Designing a minibinder for a branched-chain amino acid transport ATP-binding protein

How can a small helical protein grip a surface that mixes oily side chains, exposed backbone and charges of both signs? That is the problem at this site on the ATP-binding protein of a bacterial branched-chain amino acid transport system. Covering nonpolar atoms is generally favorable, but polar groups that lose their water need new partners.

Target sequence: MLEVQGLTKHFKGLTAVSGVSFSVAEGEISALIGPNGAGKTTTFNMIAGALVPSEGRISFDGRDITGLDPEVIAAAGISRTFQVVRPMVGMTVLENAMVGALAKGLDMAEAKADALAALDMVGLARRAGNEASSLTLPDRKMLEIARCLARKPRLLLLDEAMAGLRPSEADVLISVLRELNAQGLTILLIEHVMRVVMSLAGRVAVLHHGELIATGKPQEIVENPIVIESYLGRRKVEAGQ

Starting binder, 65 residues: SRVARRVNRFIVEQMRELAKRPDHDQAEIRRMRATIERLRRRHGGDSPELRRNIEFALRLADNLL

Predicted starting complex, target first:
């Protein structure tokens, strides 16, 4: 479904991503992991069209999408959640979700129908009439996913969607993502919490200093000595917090 | 009426444009909002549907500014 080949990005003489290659199979949950500054978000930005690659190629279902505008990539079937977005003020949960469907070019009746279906998929249908500003943090993250789902994407990009959630709250979101995947949604996610990765991903790609250092199943990755070395300093820093 | 339908299609198209581009130029959003506001004054009473869509479009523009 997604193929990334030799992907490279330079910023003012610094190479943020260098020669990165990986793929995401249709119906797969894949994780892109690594320490802070490893090139994860830069890689997502190039896939989603927010950054133009310096070198390399990105294909989606055999179509070259390298350097296309974000709107064109979104129309091709790749939706991305934004890291933190306040719900739109003065608008309901349903109206917030409808923005996703309207971006696809639907009329108002169609947009409402697709938004309601998307809210149902994340467990927010009963709150459709509520002010979106009244939602808790976990429900705000569900709403952001519903807005993406209202576009009926084939690939969903998630950038640290579990950030700020308690473990029990994250487990609910994990269950929603598993159900979406079981229905055929392909998911590529950035995470740094290994419990989340081990719970969701069928395949993992590890970045370190802008380079791909390992790929494999989650169990193979957690046992990989090169990966363990790249994370030892990070684990010590996070444990001291 | 035909005018109300034409205005309604234009308003829905403005909503679609606002929805597509999260990184909108602030000046562009202000111009779009001003046009929508002018249409509210002229046509906001033409039908309940048109009024609802105009209000939705204005709230969406306000959240992007």
């Amino acid at each position: 479904m997604l193929e990334v080949q030799g992907l490279t990005k330079h910023f003012k003489g610094l190479t943020a991503v260098s020669g990165v290659s990986f793929s995401v199979a249709e119906g797969e949950i894949s994780a892109l992991i690594g320490p802070n500054g490893a090139g994860k978000t830069t890689t997502f930005n190039m896939i989603a069209g927010a950054l133009v690659p310096s070198e390399g190629r990105i294909s989606f279902d055999g179509r070259d999408i390298t350097g296309l505008d974000p709107e064109v990539i979104a129309a091709a079937g790749i939706s991305r959640t934004f890291q933190v977005v306040r719900p739109m003020v003065g608008m309901t949960v349903l109206e917030n979700a409808m923005v996703g469907a309207l971006a696809k070019g639907l009329d108002m009746a169609e947009a409402k129908a697709d938004a309601l279906a998307a809210l149902d998929m994340v467990g927010l249908a009963r709150r459709a009439g509520n002010e979106a500003s009244s939602l808790t943090l976990p429900d705000r993250k569900m709403l952001e996913i519903a807005r993406c789902l209202a576009r009926k994407p084939r690939l969903l990009l998630l950038d640290e969607a579990m950030a700020g959630l308690r473990p029990s709250e994250a487990d609910v979101l994990i269950s929603v993502l598993r159900e979406l995947n079981a229905q055929g949604l392909t998911i590529l996610l950035i995470e740094h919490v290994m419990r989340v990765v081990m719970s969701l991903a069928g395949r993992v790609a590890v970045l370190h200093h802008g380079e791909l250092i390992a790929t494999g199943k989650p169990q193979e990755i957690v046992e990989n000595p090169i990966v363990i070395e790249s994370y030892l300093g990070r684990r010590k820093v996070e444990a001291g917090q | 009426s035909r005018v109300a339908r034409r205005v309604n299609r234009f308003i829905v198209e403005q909503m679609r444009e606002l929805a597509k581009r999260p990184d909108h130029d602030q000046a562009e959003i202000r111009r779009m909002r001003a046009t929508i506001e002018r249409l509210r004054r002229r046509h906001g009473g033409d039908s309940p549907e048109l009024r609802r869509n105009i209000e939705f479009a204005l709230r969406l523009a306000d959240n992007l500014l």

Every structure here is predicted, and every effect comes from a computed assessment of the interface, not a measurement. Each design is made from, and compared with, the best so far, called the working design. Substitutions are always in the binder.

Problem: What does R16L/A19K/F56P/R59M do to the starting binder?

Solution: It is predicted to be very harmful and is discarded. Originally, R16 hydrogen-bonds to the backbone of target G105 and L106, A19 and F56 rest on nonpolar patches, and R59 pairs with target E95. The variant cannot be placed reliably. Proline may disrupt helix 3, but no substitution is tested alone.

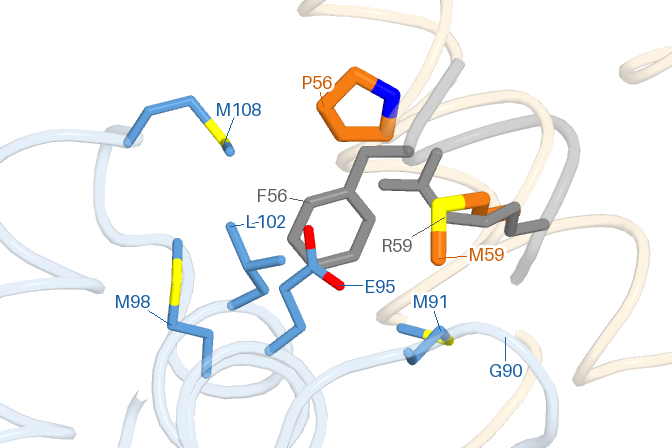
F56P/R59M laid onto the earlier pose near target M91, E95 and M108, with old side chains gray, new ones orange and target residues blue. Here and below, any dashes link polar atoms that lie close in one sampled model; the discussion ignores those that don't recur across predictions.

Problem: How does R16D/K20H/N53V fare?

Solution: The modelled interface deteriorates sharply, so the starting binder stays. K20 had touched target A103, and N53 only grazed target M108. No dependable pose emerges, but aspartate's side chain cannot donate the hydrogen bonds that R16 supplied, a plausible cost.

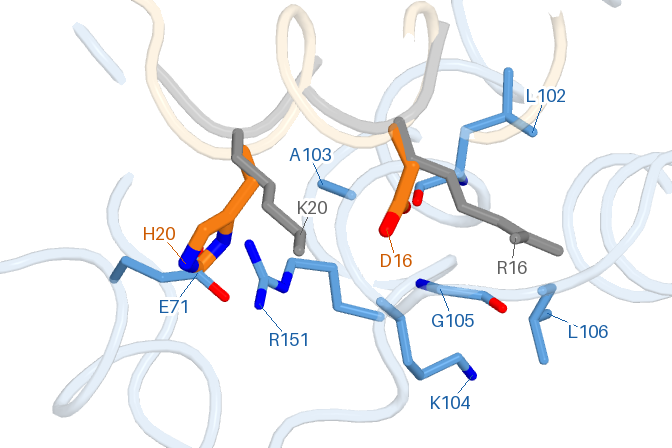
R16D/K20H laid onto the earlier pose near target A103, G105 and L106.

Problem: What follows from M15S/E17L in helix 1?

Solution: The pair is predicted to strengthen binding and joins the working design. M15 lay against target M108, whereas the smaller S15 just brushes target L102. Position 17 has no steady contact either way. Binder R16 gains contact with target L102 while F56 loses target M98, suggesting a small resettling that does not clearly explain the gain.

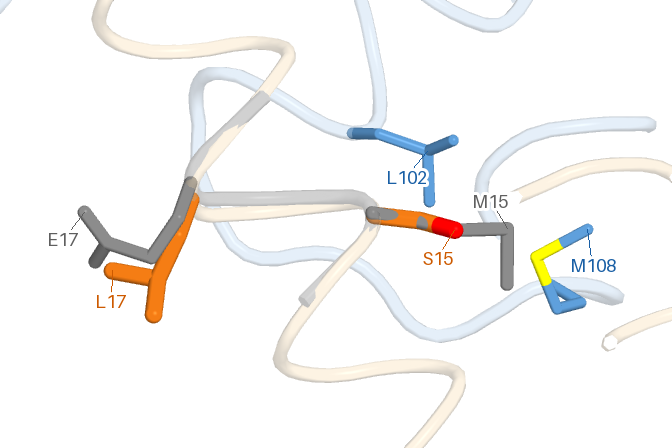
M15S/E17L with target L102 and M108.

Problem: What is the effect of K20R/R21L/P22Q/P48A?

Solution: It is predicted to be harmless but no help, and is not kept. R20 adds a hydrogen bond to the backbone of target A103, while L21 gives up contact with target E71. Q22 skims target P70, and position 48 stays clear. The gains and losses may cancel.

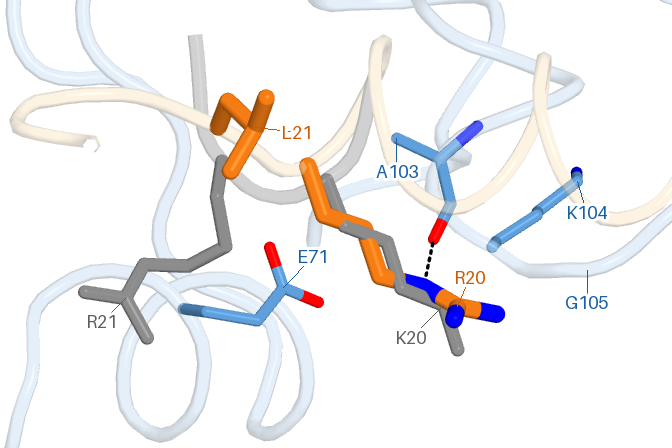
K20R/R21L with target E71 and A103.

Problem: How does the interface respond to R16M/K20A/N53R/N63L?

Solution: This set is predicted to weaken binding greatly and is dropped. Binder R16 and N63 had hydrogen-bonded to the target backbone, N63 at V89. The new contacts are uncertain, but methionine and leucine side chains cannot reproduce those bonds, which may contribute.

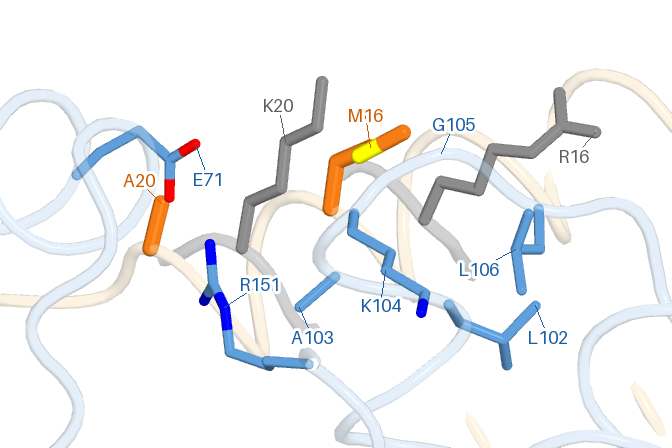
R16M/K20A laid onto the earlier pose near target E71, A103 and G105.

Problem: What comes of S15D/F56Y/L60E?

Solution: The modelled interface deteriorates severely, and the working design stands. L60 had leaned on target M88, and S15 lay near target L102. Carboxylates are probably costly beside such oily groups, though there is no trustworthy pose to confirm it.

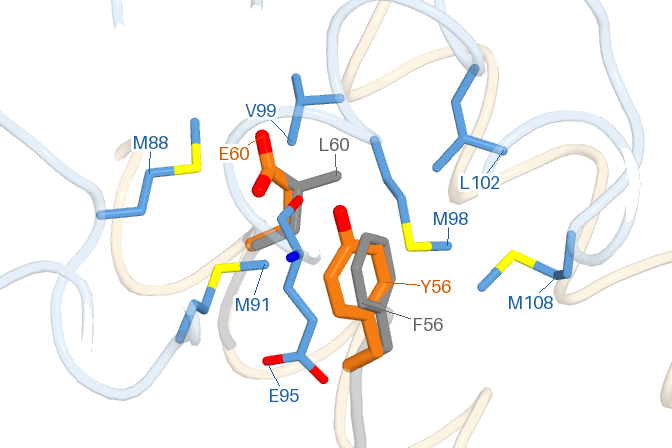
F56Y/L60E laid onto the earlier pose near target M88, M91 and L102.

Problem: Where does R16E/K20R/R59N lead?

Solution: It is predicted to impair binding and is set aside. E16 still touches target G105 but loses both backbone hydrogen bonds. N59 keeps the bond to target G90 without the salt bridge to E95. R20 again bonds to target A103, apparently too little to compensate.

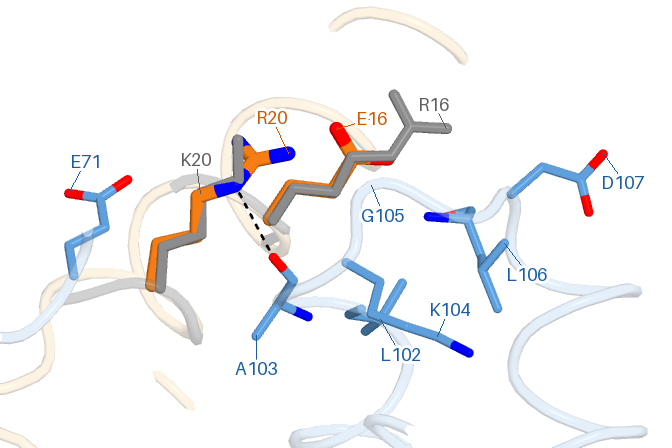
R16E/K20R with target A103, G105 and L106.

Problem: What happens with R21D/F56R?

Solution: The pair is predicted to be highly harmful and is rejected. The F56 ring had nestled among target M91, E95, L102 and M108, and R21 touched target E71. With no reliable pose, the reasons are inferred: arginine brings charge into a largely nonpolar patch, and aspartate may repel E71.

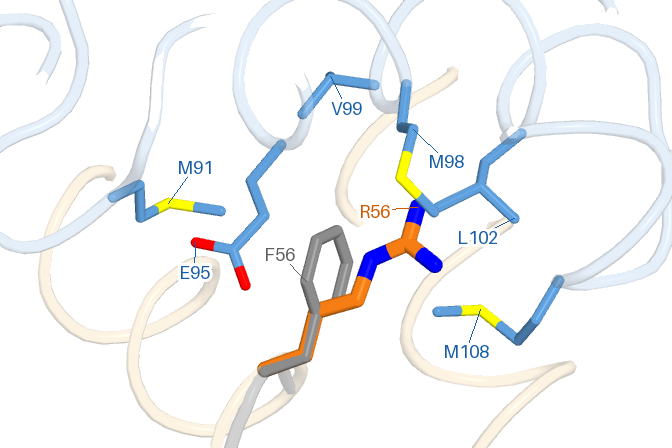
F56R laid onto the earlier pose near target M91, L102 and M108.

Problem: How does V12Q/R16S/R59T/L60R compare?

Solution: It is predicted to weaken binding markedly, so nothing carries forward. V12 and L60, which covered target M108 and M88 respectively, become polar, while two hydrogen-bonding arginines become short residues. Any of these could matter, and the binder finds no convincing placement.

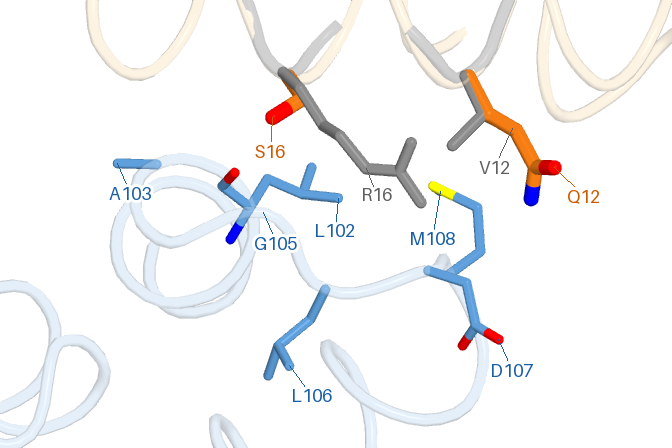
V12Q/R16S laid onto the earlier pose near target G105, L106 and M108.

Problem: What does R16Y/A19F/K20N/N63L change?

Solution: The modelled interface deteriorates, and the design is passed over. The binder shifts, with bulky F19 reaching target F82, R147 and R151, Y16 bonding to target E71, and N20 making only faint contact. Positions 16, 59 and 63 all lose their bonds to the target backbone, which may outweigh the new packing.

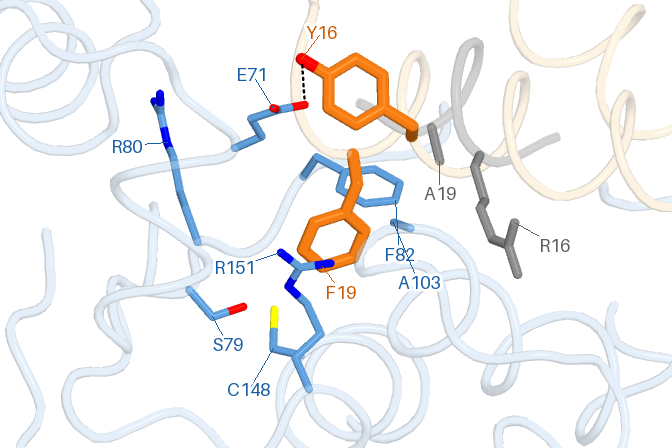
R16Y/A19F near target E71, F82 and R151, with the old binder laid onto the new pose.

Problem: What results from K20L/E55R?

Solution: Predicted binding is essentially unchanged, and the working design stays. L20 keeps contact with target E71 but leaves A103. R55 forms a salt bridge to target E95 as R59 loses its own, so one ion pair seems simply to replace another.

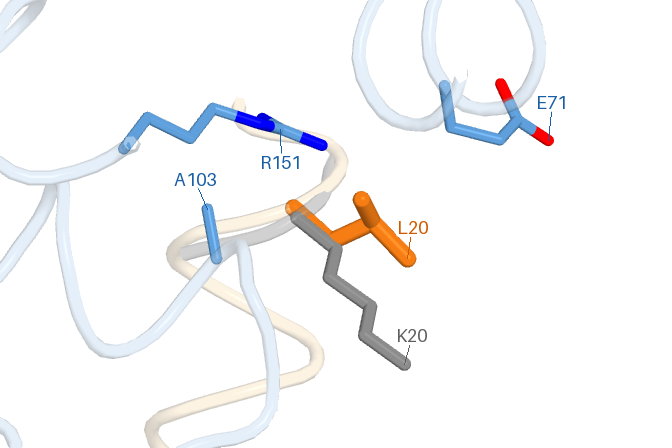
K20L with target E71, A103 and R151.

Problem: How do the two tyrosines of K20Y/F56Y perform?

Solution: They are predicted to be harmful and are not adopted. Both retain their neighbors and add backbone hydrogen bonds, Y20 to target E71 and Y56 to target E95. However, binder D23 now approaches the similarly charged E71. That repulsion, or the cost of burying a hydroxyl, could be responsible.

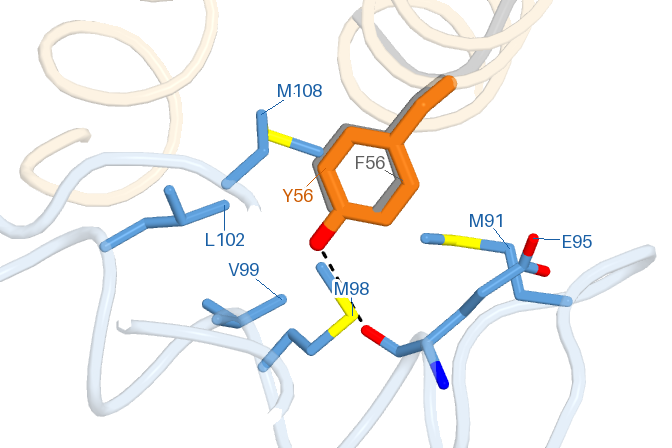
F56Y with target M91, E95, L102 and M108.

Problem: What about A4E/K20L/L65A?

Solution: The modelled interface improves, and this becomes the working design. In a shifted pose, L20 lies against target P70, E71 and A74. Binder I11, V12 and S15 gain contacts with target L102, G105 and V99 respectively, although V12 leaves target M108 and R16 loses its bond to G105. Positions 4 and 65 make no steady contact. Because K20L brought no gain alongside E55R, leucine alone cannot take the credit.

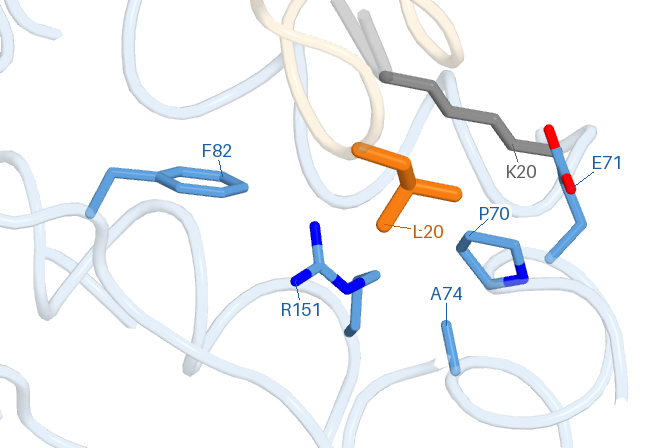
K20L near target P70, E71 and A74, with the old binder laid onto the new pose.

Problem: How does V12A/L18V/L20V/R21L turn out?

Solution: It is predicted to impair binding severely and is abandoned. V18 preserves contact with target M88 and V99, but A12 only grazes the target and V20 retains just target P70. L21 touches target A50 and P70 but forfeits the salt bridge to E71. Thinner packing and the lost ion pair probably add up.

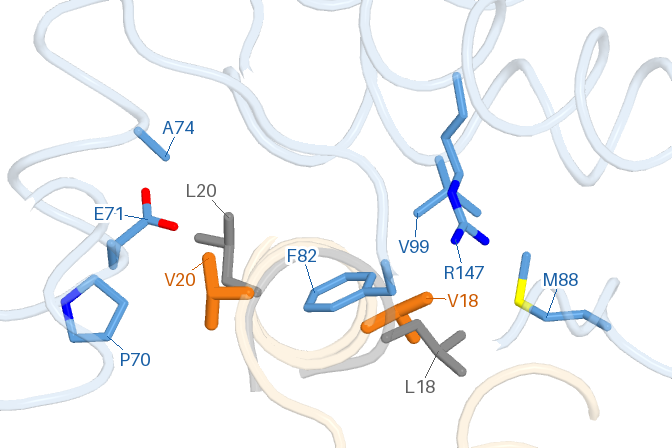
L18V/L20V with target P70, E71, A74, M88 and V99.

Problem: What does H24Y/E28D/E37I/D46I bring?

Solution: It is predicted to improve binding and is carried forward. None of these positions, in helix 2 and the preceding loop, steadily touches the target before or after. Binder R21, however, trades target P70 and E71 for F82 and a backbone bond to V84, despite nearing the positive R86. The effect seems indirect, and the contacts do not reveal its source.

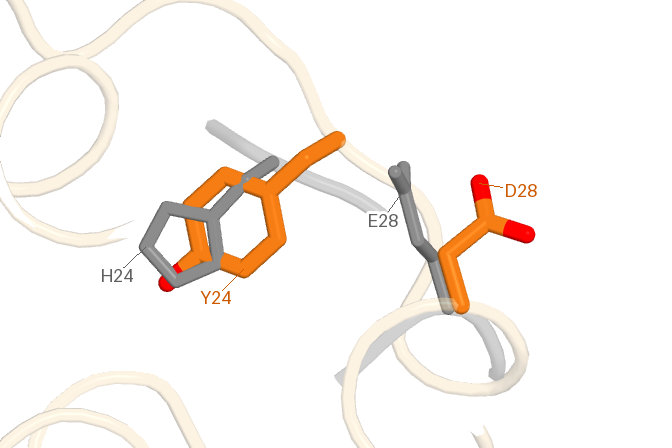
H24Y/E28D, with no target residue close enough to draw.

The best design overall combines M15S/E17L, A4E/K20L/L65A and H24Y/E28D/E37I/D46I. Its interface is confidently modelled, and it is predicted to bind far better than the starting binder.

Final sequence: SRVERRVNRFIVEQSRLLALRPDYDQADIRRMRATIIRLRRRHGGISPELRRNIEFALRLADNLA

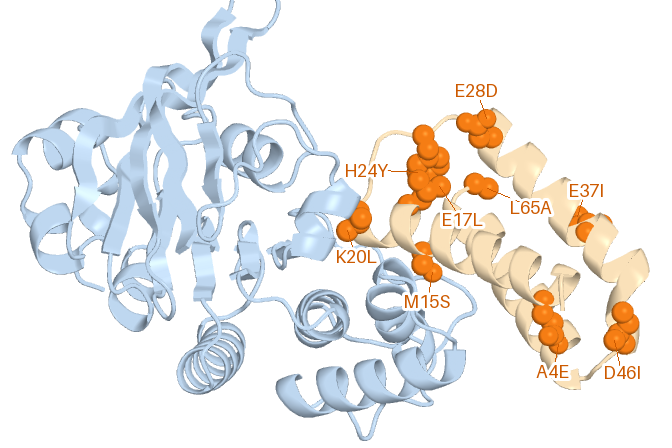
The final complex, with the target pale blue, the binder pale orange and side chains that differ from the start as orange spheres.

What, then, does this target want? On binder helix 3, the predictions favor phenylalanine at 56 against target M91, L102 and M108, with a nonpolar leucine at 60. Beside them, arginine at 59 pairs with target E95, and asparagine at 63 bonds to the backbone of target V89.

On helix 1, they favor nonpolar I11, V12 and L18, a small serine at 15, and leucine at 20 over target P70, E71 and A74. Arginines at 16 and in the loop at 21 reach the target backbone, ultimately at A103 and V84, and R21 also pairs with target E144.

The predictions argue against replacing R16, F56 or R59, putting charge at 60, making 63 nonpolar, or trimming several helix 1 side chains while removing R21. Since substitutions always come in groups, these preferences are inferences, and an added hydrogen bond alone does not guarantee a better modelled interface.